The site on this DUF3757 domain-containing protein posed a problem of mixed chemistry. It lay mostly on β-strands, where aliphatic side chains sat among arginines, glutamines and exposed backbone groups. A binder had to cover the nonpolar surface while leaving those polar groups either solvated or paired.

Target sequence: MIKKIVCMCLLAAAGIAQAKADQGCPYPSSIRYVQGYFQATDGQVHWRSSEVGHRDFIDVFIGALFTPGKGQERVDGYLERCIYRTGGGQVVALRYGGSREVDSMSLTGTLHWRLASDAFGQPAYICQDSQPDNCSFTVRHSKP

Starting nanobody (VHH): EVQLVESGGGLVQAGGSLRLSCVASGISISGKYLAWYRQPPGNERDWVATIGPKGSTYADSVKGRFTVSRDNAKNTLYLQMNSLEPEDTATYYCWDVIKEIWGQGTLVTVSS

Computed backbone of the complex, before any changes:
Amino acid sequence: MIKKIVCMCLLAAAGIAQAKADQGCPYPSSIRYVQGYFQATDGQVHWRSSEVGHRDFIDVFIGALFTPGKGQERVDGYLERCIYRTGGGQVVALRYGGSREVDSMSLTGTLHWRLASDAFGQPAYICQDSQPDNCSFTVRHSKP
Amino acid sequence: EVQLVESGGGLVQAGGSLRLSCVASGISISGKYLAWYRQPPGNERDWVATIGPKGSTYADSVKGRFTVSRDNAKNTLYLQMNSLEPEDTATYYCWDVIKEIWGQGTLVTVSS
């Protein structure tokens, strides 16, 4: 009785605070294979892979890639993808989406994001960590 | 600039062995996720193996025959292929998992 009320209050507060400030890549346990796609939903945020023709599950978080803003800035860039290994051993990427258009994204915390290069030799930030919420960022949405 | 360059492909008879190499430049491969893919003639690109910090995974079709490894001192990824079959004929690519960088590929032809 009292335990349920306390747990609900704590979870609600933590969830609300996390959704409004920083967010990370979805945890493997929150990702489901649905109708050919790996997907995770967190409020109005939808993470989705490209089509995958074989049913599987997400086993391990590998890391994330972020395209920086002007001048290699950690602000006003874009999170390109969150990267996972499936139970079968394949690699899949999930991308941020949802009903609200995104203006830009900005990295939070400096400890886990390292400046590197992308496939085209352009600046990128890479996070390789076993904990998806260590690869954290914020989102600025366009006005409705 | 990150580059991945595969080598070691060639013609080999069924039942034979071959070791492919992928030399990386512009990054250290130590502790990174890297993969091998292959593209059989006229077909889609298929996953072969992935190596991460704590181990490797393999497609069912190559388990027990192929082994992926890395040599950090040479900054090189390897694919040891044993008991080769004609169905293993393909262009083999190494791939940086996070950056999504492909090498140019090396052709393996397995004759019966």
């Amino acid at each position: 009785m009292i335990k349920k009320i306390v747990c609900m209050c704590l979870l609600a507060a933590a969830g609300i605070a996390q959704a409004k400030a920083d967010q990370g890549c979805p945890y493997p346990s929150s990702i489901r294979y649905v109708q050919g796609y790996f997907q995770a939903t967190d409020g109005q945020v939808h993470w989705r892979s490209s089509e995958v023709g074989h049913r599987d599950f997400i086993d391990v978080f590998i890391g994330a890639l972020f395209t920086p803003g002007k001048g290699q800035e950690r602000v006003d860039g874009y999170l390109e993808r969150c990267i996972y290994r499936t139970g079968g051993g394949q690699v899949v990427a999930l991308r941020y989406g949802g009903s609200r258009e995104v203006d830009s994204m900005s990295l939070t915390g400096t400890l886990h994001w390292r400046l590197a290069s992308d496939a085209f030799g352009q600046p990128a930030y890479i996070c390789q960590d076993s904990q998806p919420d260590n690869c954290s960022f914020t989102v600025r949405h366009s006005k409705p | 600039e990150v580059q991945l360059v595969e080598s070691g492909g060639g013609l080999v008879q069924a039942g034979g062995s071959l070791r492919l190499s992928c030399v990386a430049s512009g990054i250290s491969i130590s502790g990174k996720y890297l993969a091998w893919y292959r593209q059989p003639p006229g077909n889609e690109r298929d996953w072969v193996a992935t190596i991460g910090p704590k181990g490797s995974t393999y497609a069912d079709s190559v388990k027990g025959r192929f082994t992926v490894s890395r040599d950090n001192a040479k900054n090189t990824l390897y694919l040891q292929m044993n008991s080769l079959e004609p169905e293993d004929t393909a262009t083999y690519y190494c791939w940086d998992v996070i950056k999504e960088i492909w090498g140019q590929g090396t052709l393996v032809t397995v004759s019966s």

Residues were numbered sequentially along each chain, not by an antibody scheme. Structures and outcomes alike were computed: a predicted interface, not an assay, decided how each mutant scored. Each mutant was made from the incumbent, the best design up to that point, and its mutations were carried forward only if it scored above that design.

## Mutant 1: positions 97 and 98

With V97→I and I98→L in CDR3, the first mutant scored below the starting design. V97 had rested on target I62 and V91, while I98 had lain against target I62, L65, I83, I126 and Q128, its backbone hydrogen-bonded to target R81. The mutant could not be placed reliably. Since both mutations preserved hydrophobicity, shape probably mattered at one or both positions.

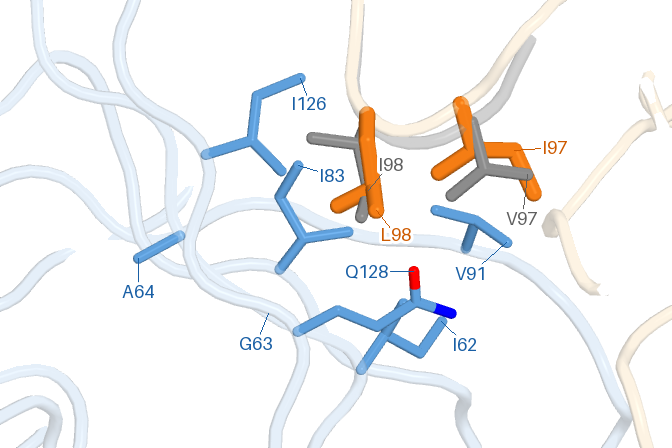
V97→I and I98→L near target I62, I83, V91 and I126, with old side chains gray, new ones orange and target residues blue. Only one of the repeated predictions is pictured each time, with dashes for its possible hydrogen bonds; a bond that most other predictions lack is treated as absent in the text.

## Mutant 2: positions 99 and 101

The CDR3 pair K99→L and I101→A scored far above the starting design and became the incumbent. K99 had touched target S117 and I126 and hydrogen-bonded to the S117 backbone; leucine kept only the I126 contact. A101, like the isoleucine before it, met target A119. Removing a charge beside nonpolar surface may have helped, although this mutant could not separate the two mutations.

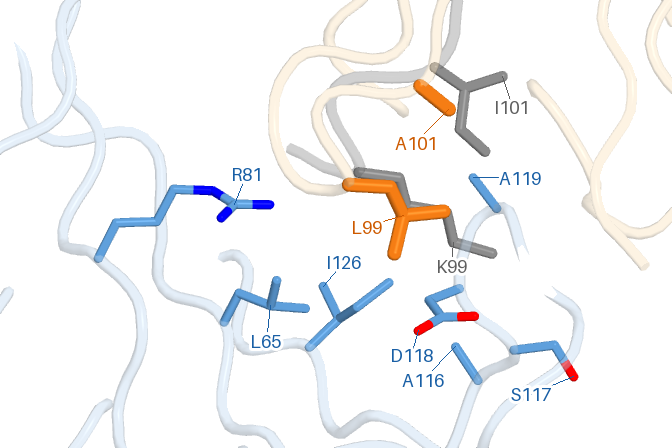
K99→L and I101→A beside target S117, A119 and I126.

## Mutant 3: positions 33 and 57

Combining Y33→H in CDR1 with T57→I in CDR2 put the score far below the incumbent's. Y33 had covered target I62 and Q128, and T57 had touched target R85 and G89, hydrogen-bonding to the glycine backbone. No dependable complex emerged. Histidine's smaller ring or isoleucine's lack of a hydroxyl could have been responsible.

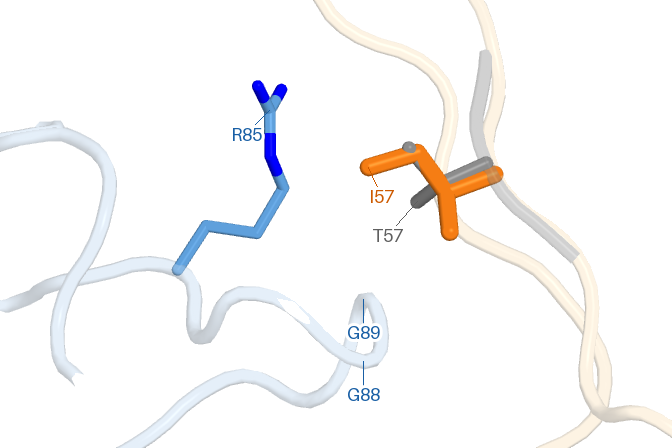
T57→I beside target R85, G88 and G89.

## Mutant 4: positions 97 and 98

A mutant carrying V97→T and I98→V scored far below the incumbent. The original residues had together covered target I62, I83, V91, I126 and Q128, and their replacements could not be located with confidence. Added polarity and reduced bulk both seemed ill suited to this largely aliphatic patch.

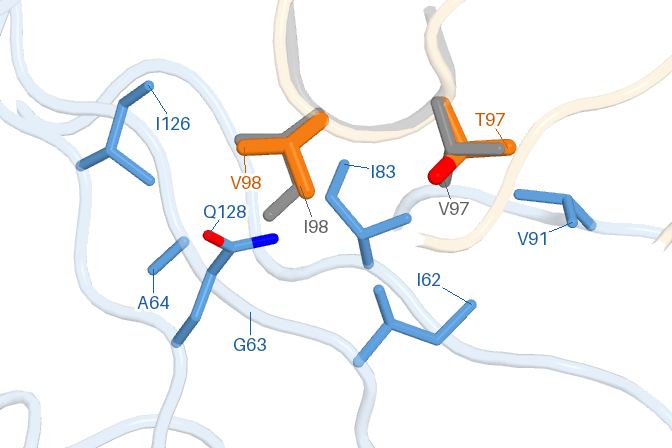
V97→T and I98→V with target I62, I83, V91 and I126.

## Mutant 5: position 99

L99→E, on its own, scored far below the incumbent. Leucine had leaned on target I126, whereas the glutamate mutant had no trustworthy placement. A carboxylate there would probably be costly to desolvate, and nearby target D118 might repel it.

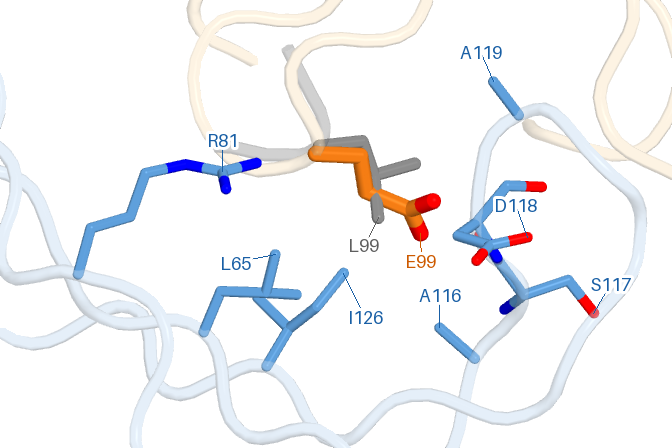
L99→E near target R81, D118 and I126.

## Mutant 6: positions 28 and 31

The CDR1 mutations S28→K and G31→S scored about level with the incumbent and were not retained. Neither residue at binder position 28 engaged the target steadily. Position 31 hydrogen-bonded to target Q128 through its backbone both before and after, which may explain the tolerance.

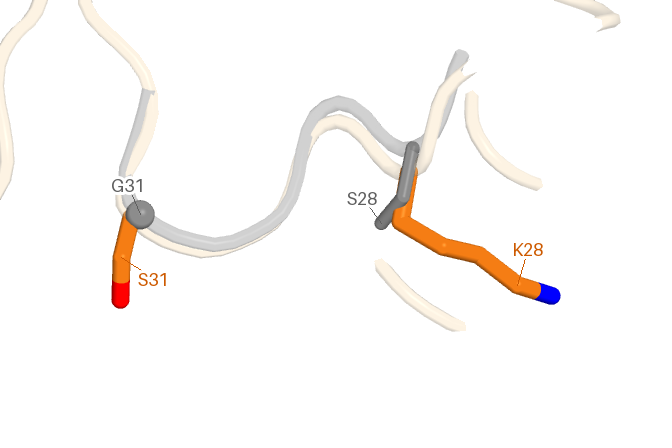
S28→K and G31→S, with no target residue near enough to be drawn.

## Mutant 7: position 33

After Y33→F, the design scored below the incumbent. Phenylalanine preserved tyrosine's contacts with target I62 and Q128, so the contacts did not explain the decline. The hydroxyl apparently contributed something, though no hydrogen bond had been identified for it.

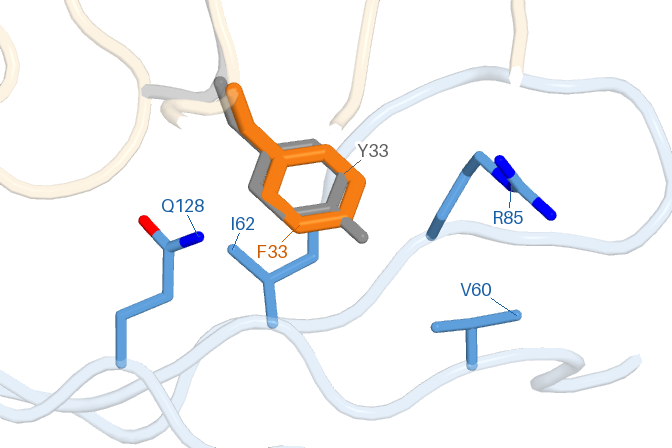
Y33→F with target V60, I62, R85 and Q128.

## Mutant 8: position 99

L99→S left the score essentially unchanged, and leucine stayed. Serine gave up target I126 but touched target D118, and its backbone hydrogen-bonded to target R81 and to the backbone of target A119. These polar interactions plausibly offset the lost packing.

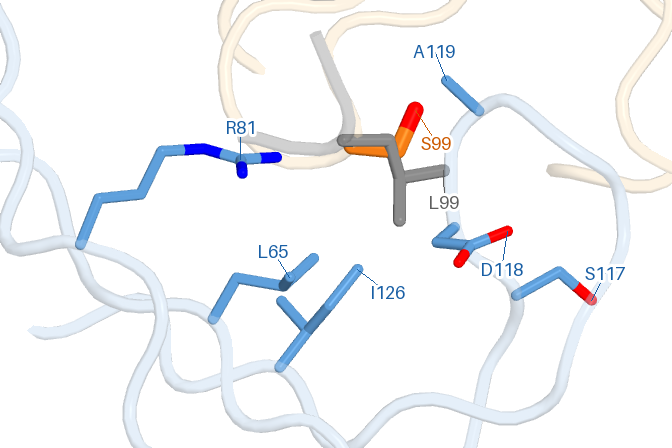
L99→S among target R81, D118, A119 and I126.

## Mutant 9: position 98

The I98→F mutant scored above the incumbent and replaced it. Phenylalanine retained the contacts with target I62, I83, I126 and Q128 and the backbone hydrogen bond to target R81, while also reaching target G63 and A64. Those small residues probably left room for a flat ring against the strand. The gain came despite the loss of contacts between binder T57, W95 and V97 and target R85, V91 and I62, respectively.

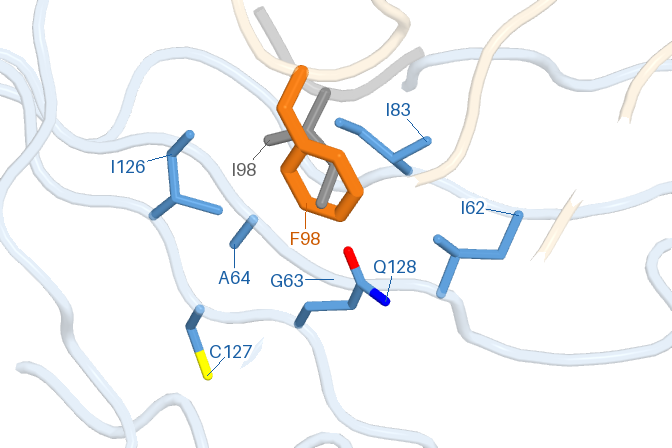
I98→F with target I62, G63, A64, I83 and I126.

## Mutant 10: positions 98 and 99

Together, F98→V and L99→S scored far below the new incumbent. F98 had spanned the patch around target G63 and A64, and L99 had touched target S117 and I126; the mutant's arrangement was uncertain. Serine's earlier neutrality made valine the likelier cause.

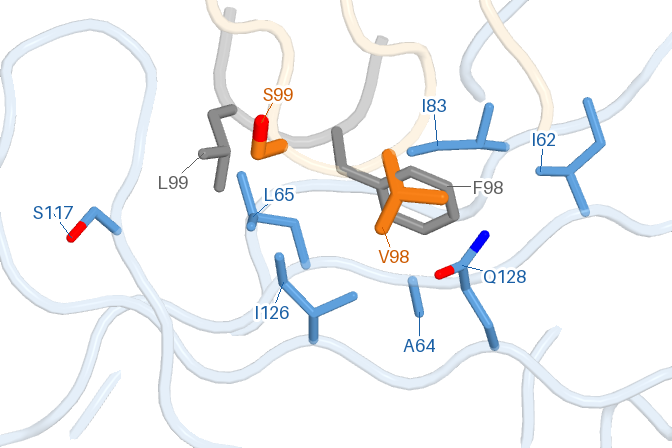
F98→V and L99→S near target I62, A64, S117 and I126.

## Mutant 11: position 99

L99→Y yielded a score below the incumbent's. Tyrosine kept leucine's contacts with target S117 and I126 and added target D118, but binder Y33 parted from target Q128. Accommodating the ring may have shifted the binder at the expense of CDR1.

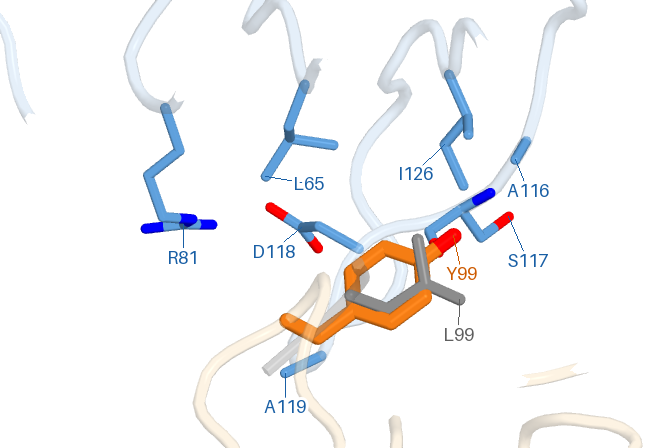
L99→Y beside target S117, D118 and I126.

## Mutant 12: position 33

With Y33→K, the score fell far below that of the incumbent. Tyrosine had lain across target I62 and Q128, and no credible complex was predicted with lysine. A flexible, charged chain was presumably a poor substitute for a ring over isoleucine, particularly with target R85 nearby.

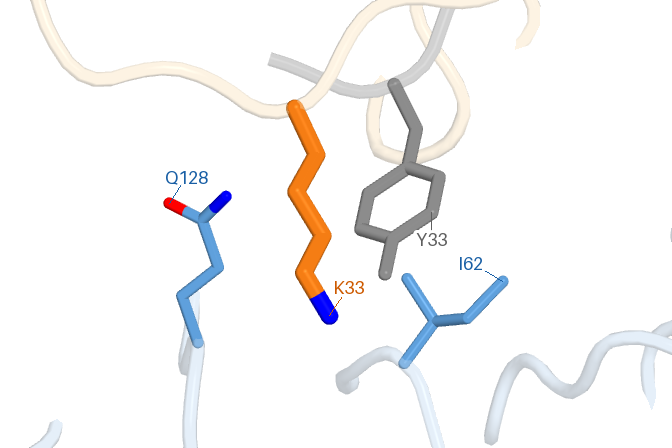
Y33→K with target I62 and Q128.

## Mutant 13: position 98

Made alone, F98→V scored far below the incumbent. Valine held on to target I83, I126 and Q128 and kept the backbone bond to target R81, but no longer reached target I62, G63 or A64. Binder G31 and Y33 both lost target Q128, although binder T50 gained a hydrogen bond to the target G89 backbone. Bulk at position 98 thus appeared to help seat CDR1 too, and valine alone could have accounted for mutant 10.

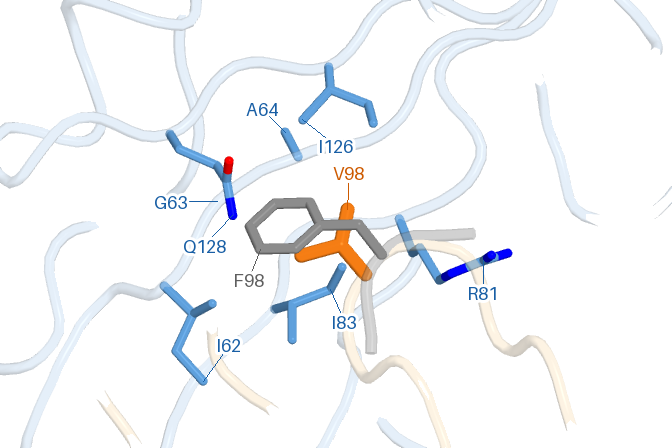
F98→V among target I62, G63, A64, I83 and Q128.

## Mutant 14: position 99

The L99→H mutant scored below the incumbent. Histidine exchanged leucine's packing against target S117 and I126 for a hydrogen bond to the S117 backbone and contact with target D118. Elsewhere, binder W47 reached target G88 and binder T50 bonded to the target G89 backbone. Because serine had left I126 without penalty and tyrosine had kept it yet declined, a poor fit for rings seemed likelier than a strict need for that contact.

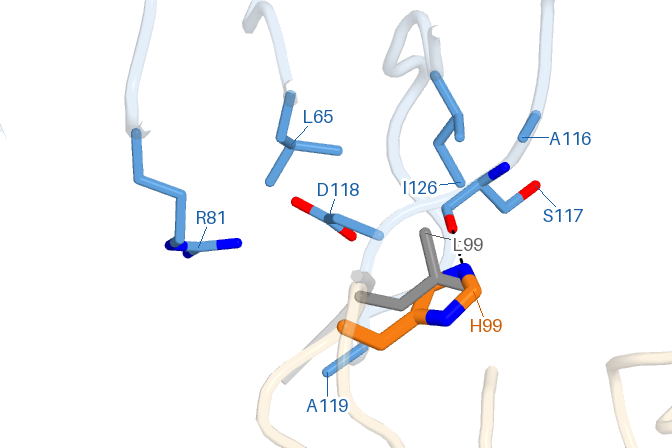
L99→H near target S117, D118 and I126.

## Mutant 15: positions 33 and 56

Y33→W, paired with S56→T in CDR2, scored above the incumbent, and both were carried forward. Tryptophan kept target I62 and Q128 and extended to target V60 and R85. Binder T50 bonded to the target G89 backbone, and binder T57 and W95 regained target R85 and V91, respectively, while binder E100 lost a salt bridge to target R95. Position 56 made no lasting contact in either form, so the broader ring was the likelier contributor, though it was not tested alone.

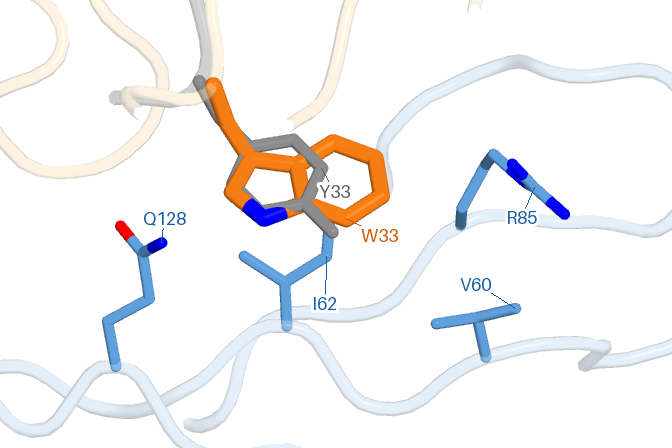
Y33→W with target V60, I62, R85 and Q128.

## Mutant 16: positions 33 and 98

Introducing W33→L and F98→M sent the score far below the incumbent's. Both rings had met target I62 and Q128, with W33 extending to target V60 and R85, and F98 to target G63, A64, I83, I126 and C127. The mutant's position was unresolved. Hydrophobicity without a broad ring seemed insufficient in at least one of the two places.

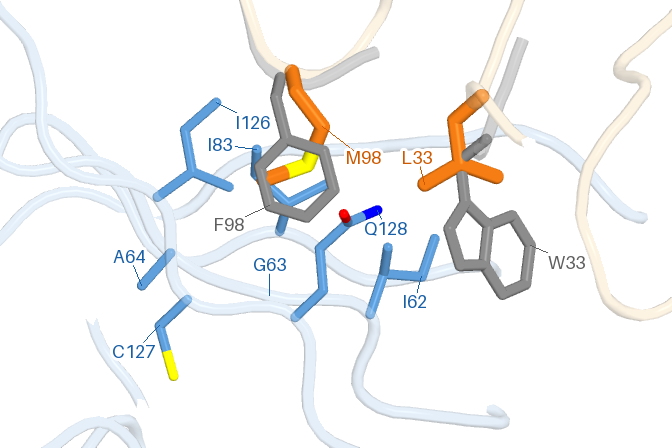
W33→L and F98→M near target I62, I83, I126 and Q128.

## Mutant 17: position 101

The reversion A101→I scored above the incumbent and was kept. Alanine had by then only grazed target A119, whereas isoleucine packed against it, presumably because the longer side chain closed a gap. This suggested that K99→L had driven the gain in mutant 2, although the surrounding sequence had since changed.

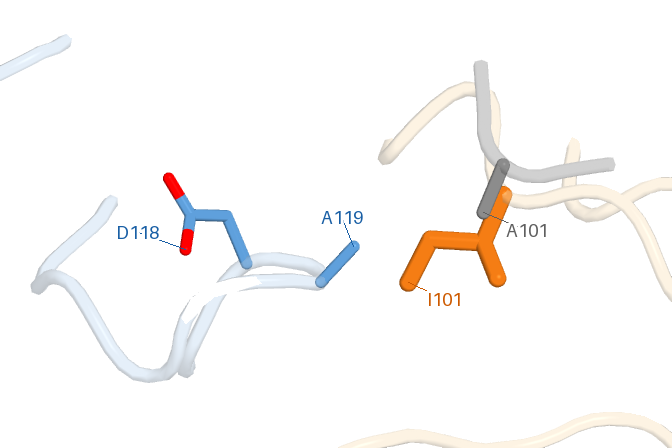
A101→I beside target D118 and A119.

## What the predictions favored

Mutant 17 was the best design overall. It carried Y33→W, S56→T, I98→F and K99→L, scored far above the starting nanobody, and had a confidently predicted interface.

Final sequence: EVQLVESGGGLVQAGGSLRLSCVASGISISGKWLAWYRQPPGNERDWVATIGPKGTTYADSVKGRFTVSRDNAKNTLYLQMNSLEPEDTATYYCWDVFLEIWGQGTLVTVSS

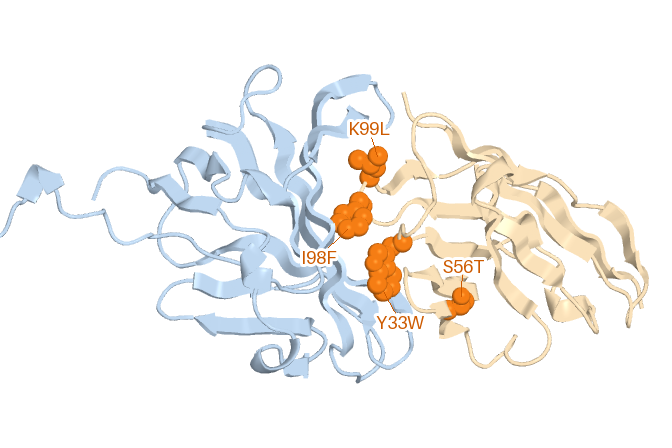
The final complex, with the target pale blue, the binder pale orange and side chains that differ from the start as orange spheres.

The predictions favored two aromatic anchors sharing target I62 and Q128: phenylalanine at binder position 98, reaching target G63 and A64, and tryptophan at position 33, extending to target V60 and R85. Leucine suited position 99, where serine was comparable in an earlier background, and isoleucine was preferred to alanine at position 101.

Around this core, binder W95 and V97 covered target V91; binder W47, T50 and T57 engaged the region around target G89; the binder G31 backbone bonded to target Q128; and binder E100 formed a salt bridge with target R81. None of these was varied alone, so their requirements remained open.

The predictions disfavored valine at position 98, lysine at 33 and glutamate at 99 most sharply, followed by phenylalanine at 33 and tyrosine or histidine at 99. The best predicted binding came from broad rings over the aliphatic strand surface, flanked by uncharged, nonaromatic side chains at 99 and 101, with polar partners retained for the target's backbone and R81.